# Fitting a nanobody to a plasmid maintenance system killer protein

The site considered here, on the plasmid maintenance system killer protein from Gemmatimonadaceae, posed a problem of mixed chemistry. Its helices and an adjoining loop placed aromatic and aliphatic side chains among arginines and carboxylates, so a binder had to cover nonpolar surface while leaving nearby charges paired or solvated.

Target sequence: MELHSFRHKALERFYRRGSDRGLPAHSADKLRNQLAFLESMSDPRELKTPVLRWKAHQLSGERAGTWALSVTANWRLTFTVDDRGRDIRVHQGHE

Starting nanobody: QVQLVESGGGLVQPGGSLRLSCAASGFTVSVGNTAWFRQAPGKEREGVSWLNGADGTTTYVDSVKDRFTISRHNANNTVYLQMNMLKPEDTAIYYCAARGGFKPRTNPSDYDYWGQGTQVTVSS

Modelled complex:
């Protein structure tokens, strides 16, 4: 799937240019692996594979349909998939 | 802003060698993906060599395999293309390119950042 847009500036810089400034300490390798997986996957349900251990789930309430991945104990990567299920919009990383 | 600046092109006899350099700023070559493309007169831009920033894996188009070597120097944030055993058909403008993201891609349309190009001419 294509990562089309980012609402989090530090994640966008990391994805587009490789800078880890503004990311949680020691998170760059895990975030790179997660973002690479998002690029390679055909369906976000692939993230629920137990070996990944990313605690992938969909949020409820106002953010229903948004996916969340654990990055650190206090920081999550969240994203939505577009109507066609082909493009990913990265919304934020946040505790 | 990302800048890519190529250098090292020129005129060389068949069988000769050149080393192209691509100095990057605003893009981290030890993390991101970089590549060399070329465009001969009257032809479409084609891939030459690709370097995966994450694992250092290199790939080449068949016509340059065993003659060209892509490499990088992380401390000076520079990518190189060593070109040996040059042939007249290697004559082209050579472009350094980089892309955001971590999955390797081969097509020119997948690359976000481009240098101005450097001319390589192989002539007897």

Residues are numbered sequentially along each chain, not by an antibody scheme. All structures and binding outcomes were computed rather than measured.

In the starting model, the binder's V2 and F27 lay against target R17, while its T28 and V31 met target G18. In CDR3, G101 formed a backbone hydrogen bond with target Y15, F102 sat among target F14, Y15, R32, L35 and A36, and R99 and K103 engaged target E39. Each round mutated the best design so far, called the parent.

## Round 1: G100N/F102S/Y113F

With G100N/F102S/Y113F, predicted binding was weaker. These CDR3 mutations left no reliable pose. Replacing the well-surrounded F102 ring with a small, polar serine was a plausible cause, although the mutations were not separated.

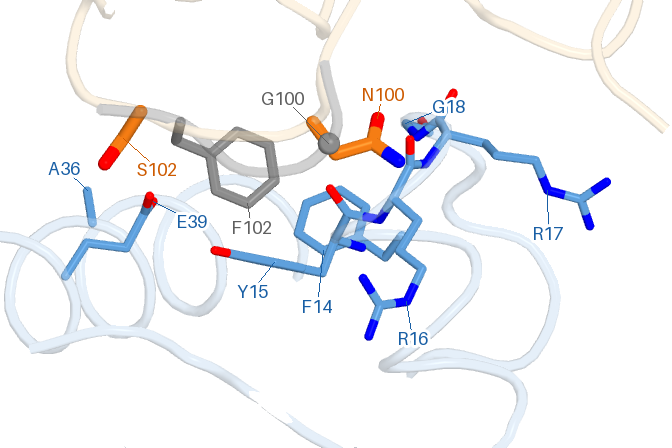
F102S and G100N laid onto the parent's pose near target F14, Y15 and R16, with old side chains gray, new ones orange and target residues blue. Each close-up shows one of several predicted models, with close polar atoms joined by dashes; some don't hold up in repeat predictions, and the text doesn't count them.

## Round 2: K103R

K103R was predicted to be tolerated, leaving binding about the same, and the parent was retained. This CDR3 arginine kept the backbone hydrogen bond to target E39, added a bond to that residue's backbone and reached target S40. Preserving the positive charge may have mattered more than adding contacts.

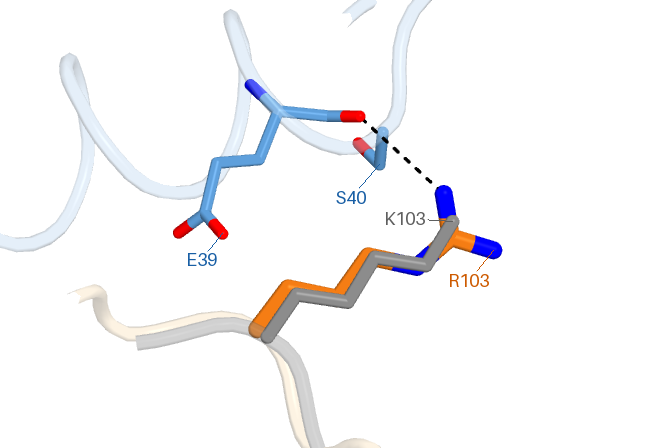
K103R beside target E39 and S40.

## Round 3: G101W

G101W was predicted to be severely damaging. The glycine had bonded backbone to backbone with target Y15, whereas the variant could not be placed confidently. So close an approach probably left no room for an indole.

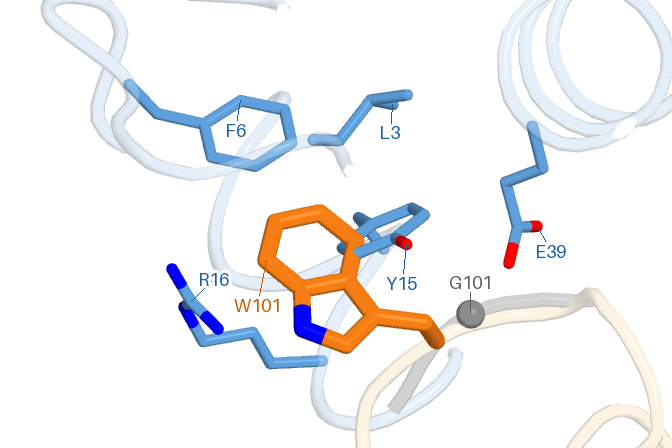
G101W laid onto the parent's pose near target L3, F6 and Y15.

## Round 4: F27K

The F27K variant was predicted to bind more weakly. The CDR1 phenylalanine had rested against target R17, and no dependable pose emerged with lysine. Putting a positive charge in place of a ring beside arginine probably exchanged favorable packing for repulsion.

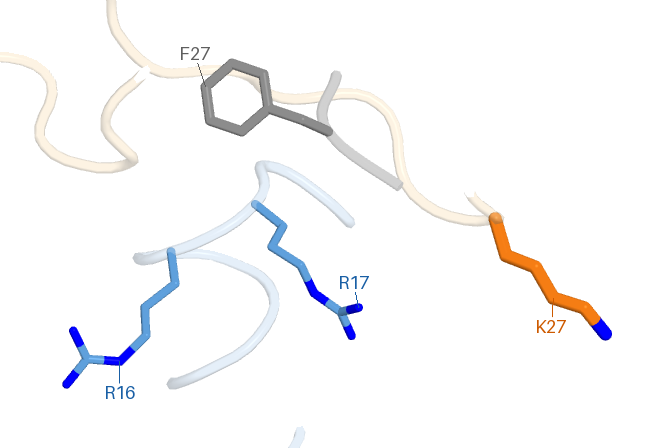
F27K laid onto the parent's pose beside target R16 and R17.

## Round 5: V31Y

V31Y strengthened predicted binding, and the variant became the parent. Valine at this CDR1 position had met only target G18, but tyrosine also reached target F14 and A28. Binder T28 gained a hydrogen bond to the target's G18 backbone. The larger side chain apparently covered surface beyond valine's reach.

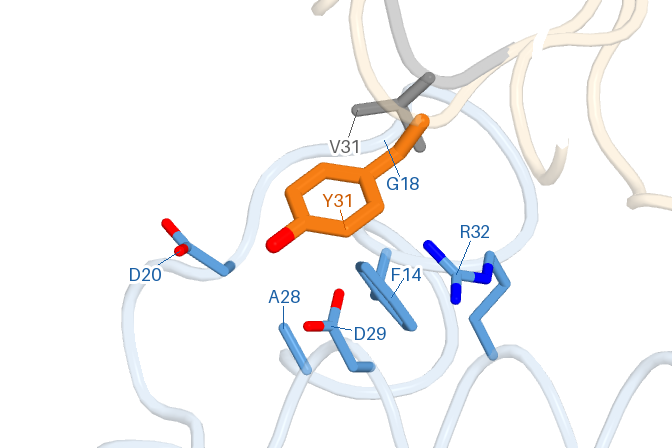
V31Y among target F14, G18, D20 and A28.

## Round 6: F102L

Predicted binding was weaker with F102L. Leucine preserved the backbone hydrogen bond to target E39 and the packing against target R32, L35 and A36, but lost target F14 and Y15. Hydrophobicity alone seemed insufficient without the ring's reach toward these aromatic neighbors.

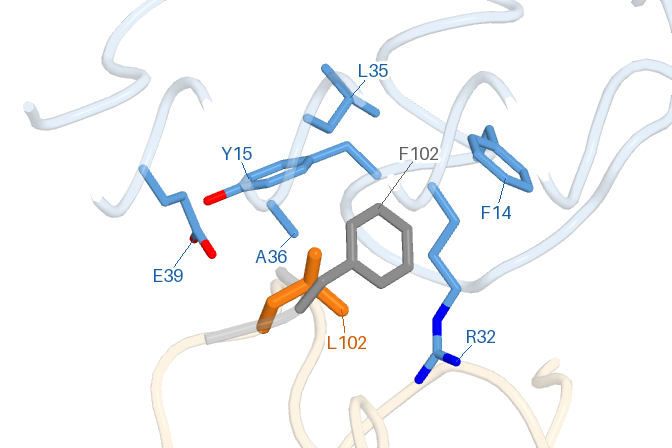
F102L among target F14, Y15, R32, L35 and A36.

## Round 7: G101Y

The G101Y variant was predicted to bind far more weakly. Like tryptophan, tyrosine gave no trustworthy pose in place of the glycine beside target Y15. The loop probably needed glycine's small size or its unusual backbone freedom.

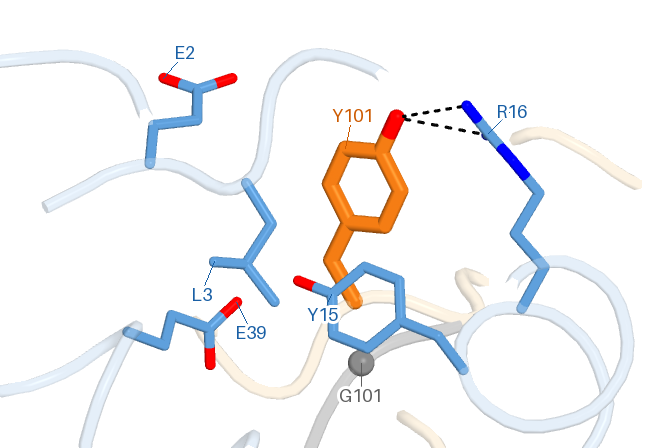
G101Y near target E2, L3, Y15 and R16.

## Round 8: F27Y

F27Y was predicted to be advantageous and was carried forward. Unlike lysine, tyrosine kept a ring against target R17. Elsewhere, binder Y31 gained packing and a hydrogen bond with target D20, and the salt bridge from binder R99 to target E39 reappeared. The added hydroxyl had no evident partner, so the benefit may have been indirect.

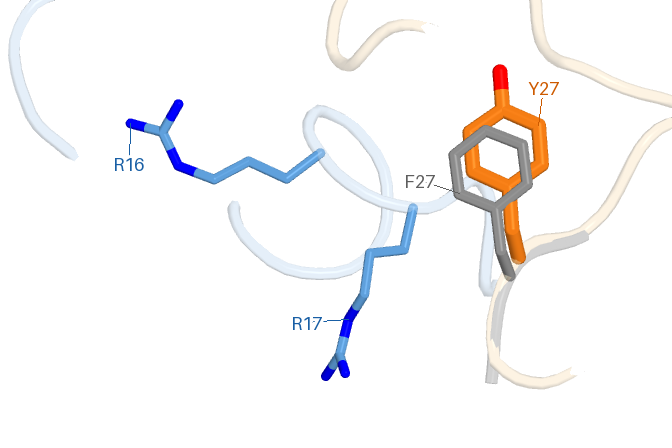
F27Y beside target R16 and R17.

## Round 9: G53Y

G53Y weakened predicted binding. The CDR2 glycine had only grazed target R32, whereas tyrosine packed against it and hydrogen-bonded to target D29. However, binder Y31 switched from target D20 to D29, and binder R99 lost its salt bridge. The local gain apparently came at the expense of the wider interface.

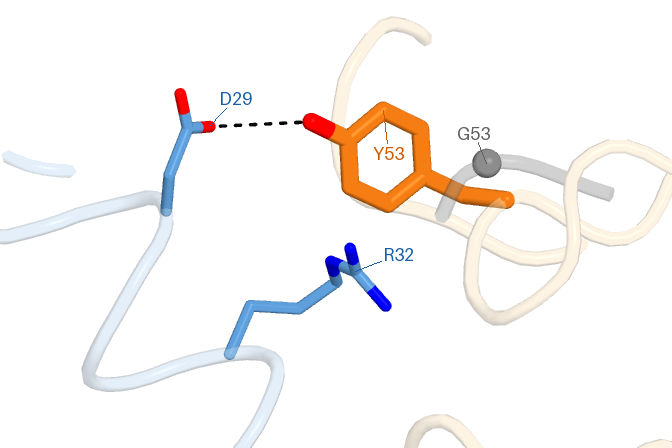
G53Y beside target D29 and R32.

## Round 10: Y113R

Y113R was predicted to be damaging. The CDR3 tyrosine had hydrogen-bonded to the backbone of target R16, but arginine found no lasting contact. Losing that bond was a likely cause.

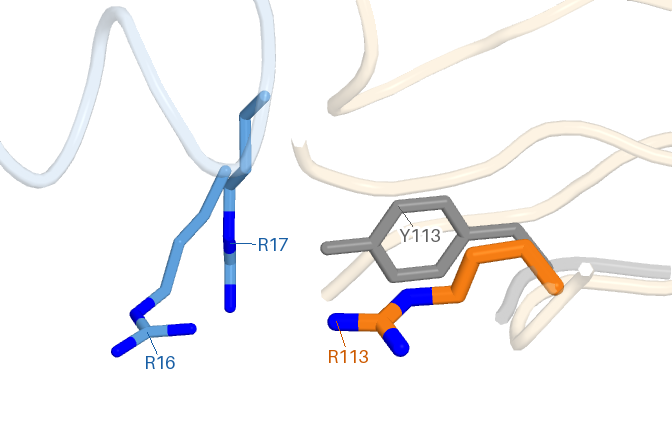
Y113R near target R16 and R17.

## Round 11: Y27W/T28K/F102S

Predicted binding was much weaker with Y27W/T28K/F102S. No convincing complex emerged. The mutations enlarged the ring against target R17, put lysine near that same arginine and removed the binder's F102 ring. The last change was suspect given round 6, but any could have contributed.

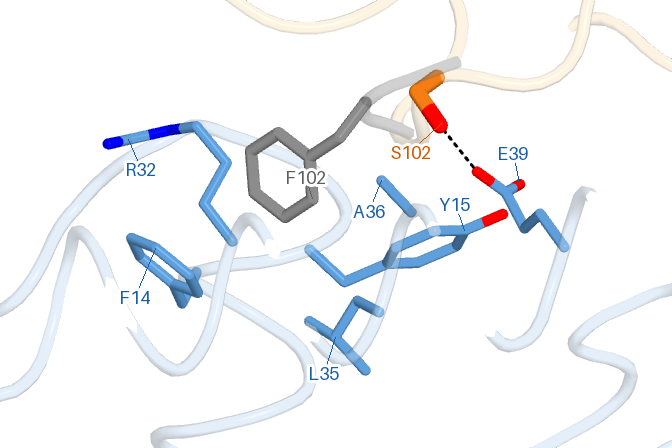
F102S among target F14, Y15, R32, L35 and A36.

## Round 12: T28Y/A54V/G101L

Together, T28Y/A54V/G101L were predicted to be severely damaging. The original residues had met target R17 and G18, R32, and Y15, respectively, and the variant had no reliable pose. Earlier results made the loss of binder G101 a plausible explanation, without clearing the other mutations.

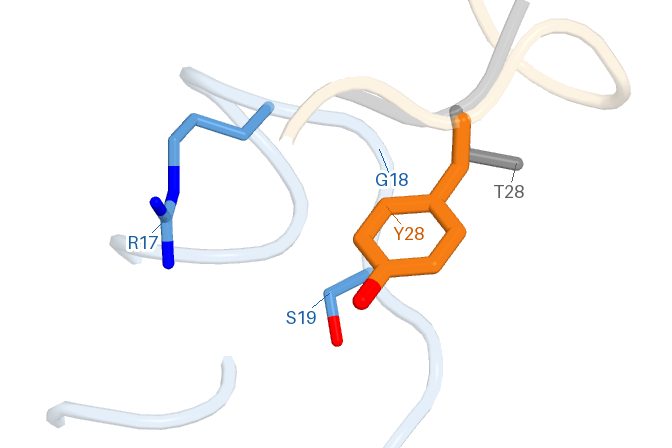
T28Y beside target R17, G18 and S19.

## Round 13: Y113E

With Y113E, the nanobody was predicted to bind more weakly. Glutamate lost the bond to the target's R16 backbone and made no stable contact despite the nearby arginines. Binder Y31 also lost its bond to target D20, while binder R105 replaced R99 opposite target E39. Since neither charge helped at position 113, tyrosine's shape and hydroxyl probably mattered more than electrostatics.

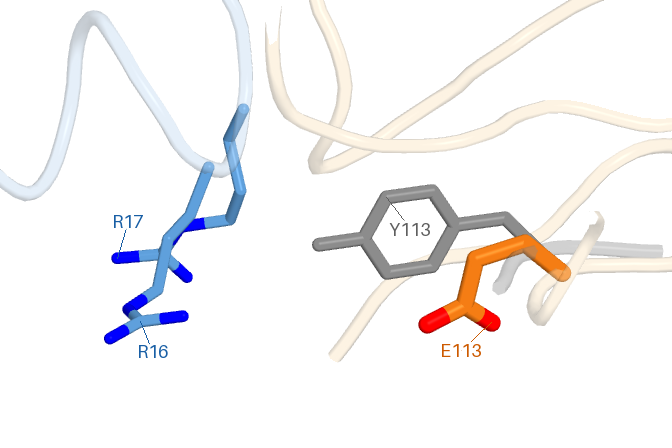
Y113E near target R16 and R17.

## Round 14: G26W/R99G/K103R

The G26W/R99G/K103R variant was predicted to bind more tightly and became the parent. In CDR1, W26 only brushed target R17, as glycine had. In CDR3, R105 took over the salt bridge to target E39 from the removed R99, and R103 stayed against that glutamate. Binder G101 lost its backbone bond to target Y15. These contacts did not readily explain the gain, and no single mutation could be credited, although K103R alone had earlier been neutral.

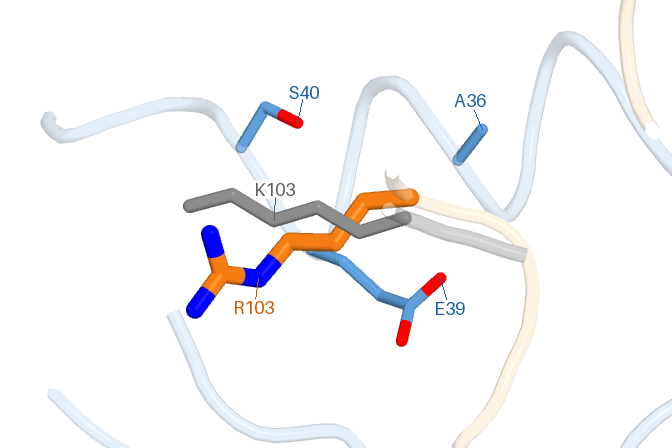
K103R beside target A36, E39 and S40.

## Round 15: F102L

In the new parent, F102L made predicted binding far weaker. Leucine had retained part of the ring's packing in round 6, but now no credible pose remained. This parent may have depended more heavily on aromatic contact with target F14 and Y15.

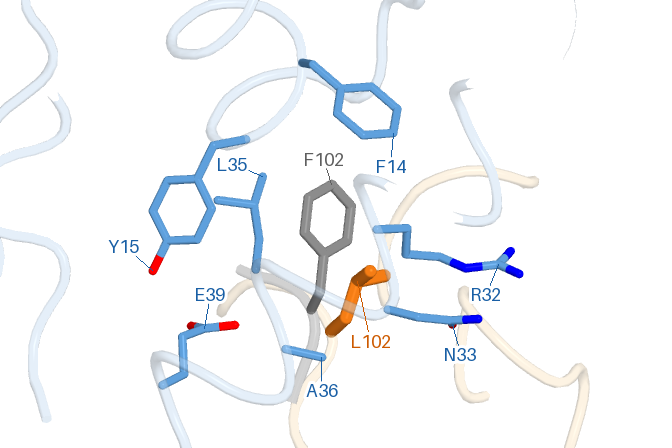
F102L laid onto the parent's pose among target F14, Y15, R32 and L35.

## Round 16: Y27W/R103F/Y113E

Y27W/R103F/Y113E greatly weakened predicted binding. The mutations altered the partners of target R17, E39 and R16, respectively, and left the pose uncertain. Y113E had already been unfavorable alone, and removing a positive charge beside target E39 may have added to the cost.

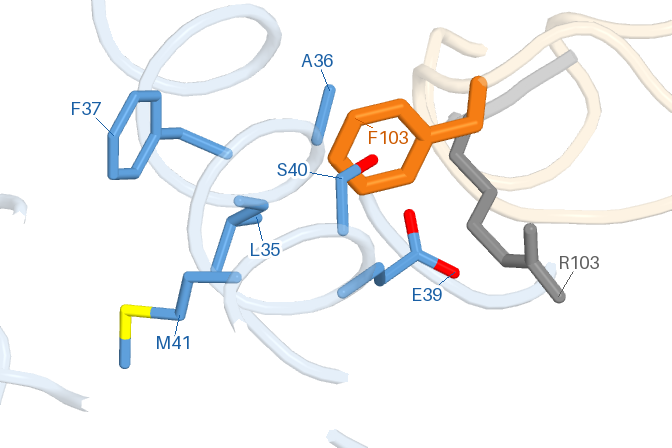
R103F laid onto the parent's pose near target A36, E39 and S40.

## Round 17: R103D

R103D was predicted to be highly damaging. Arginine had lain against target E39 and bonded to it through the binder backbone, whereas the aspartate variant could not be positioned reliably. Since both lysine and arginine suited this position, repulsion between carboxylates was a reasonable inference.

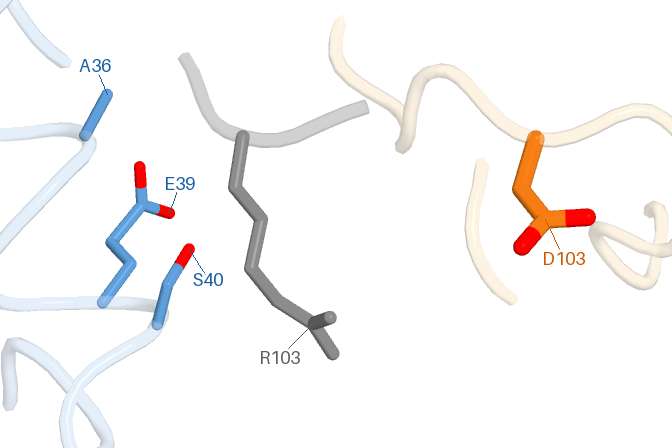
R103D laid onto the parent's pose beside target A36, E39 and S40.

## The final design and what the target favors

The best design came from round 14 and carried G26W/F27Y/V31Y/R99G/K103R. Its predicted binding was far stronger than that of the starting nanobody, with moderate confidence in the modelled interface.

Final sequence: QVQLVESGGGLVQPGGSLRLSCAASWYTVSYGNTAWFRQAPGKEREGVSWLNGADGTTTYVDSVKDRFTISRHNANNTVYLQMNMLKPEDTAIYYCAAGGGFRPRTNPSDYDYWGQGTQVTVSS

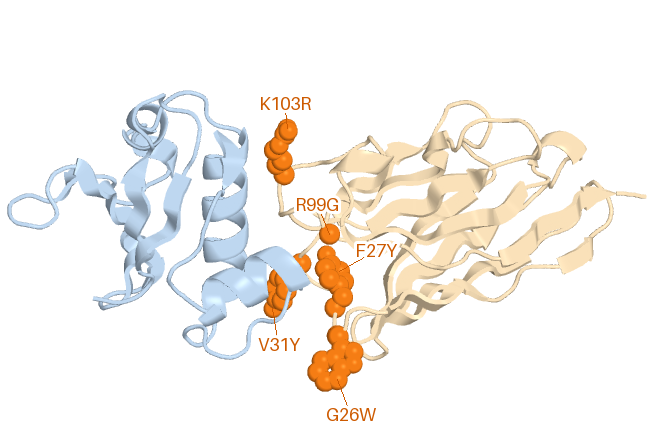
The final complex, with the target pale blue, the binder pale orange and side chains that differ from the start as orange spheres.

The predictions favor an interface built around phenylalanine at binder position 102, spanning target F14, Y15, R32, L35 and A36, with glycine preceding it at 101. In CDR1, they favor tyrosine at 27 against target R17 and tyrosine at 31, which covers target F14, A28 and R32 and bonds to target D20. Binder T28 supplies backbone pairing with target R17, and the CDR2 backbone at G53 and A54 bonds to target R32.

Near target E39, the models favor lysine or arginine at binder position 103 and a salt-bridge partner, finally supplied by binder R105. Tyrosine at binder position 113 suits the backbone of target R16. The binder changes they disfavor are bulky rings at 53 or 101, a smaller nonaromatic residue at 102, lysine at 27, aspartate at 103 and either charge at 113.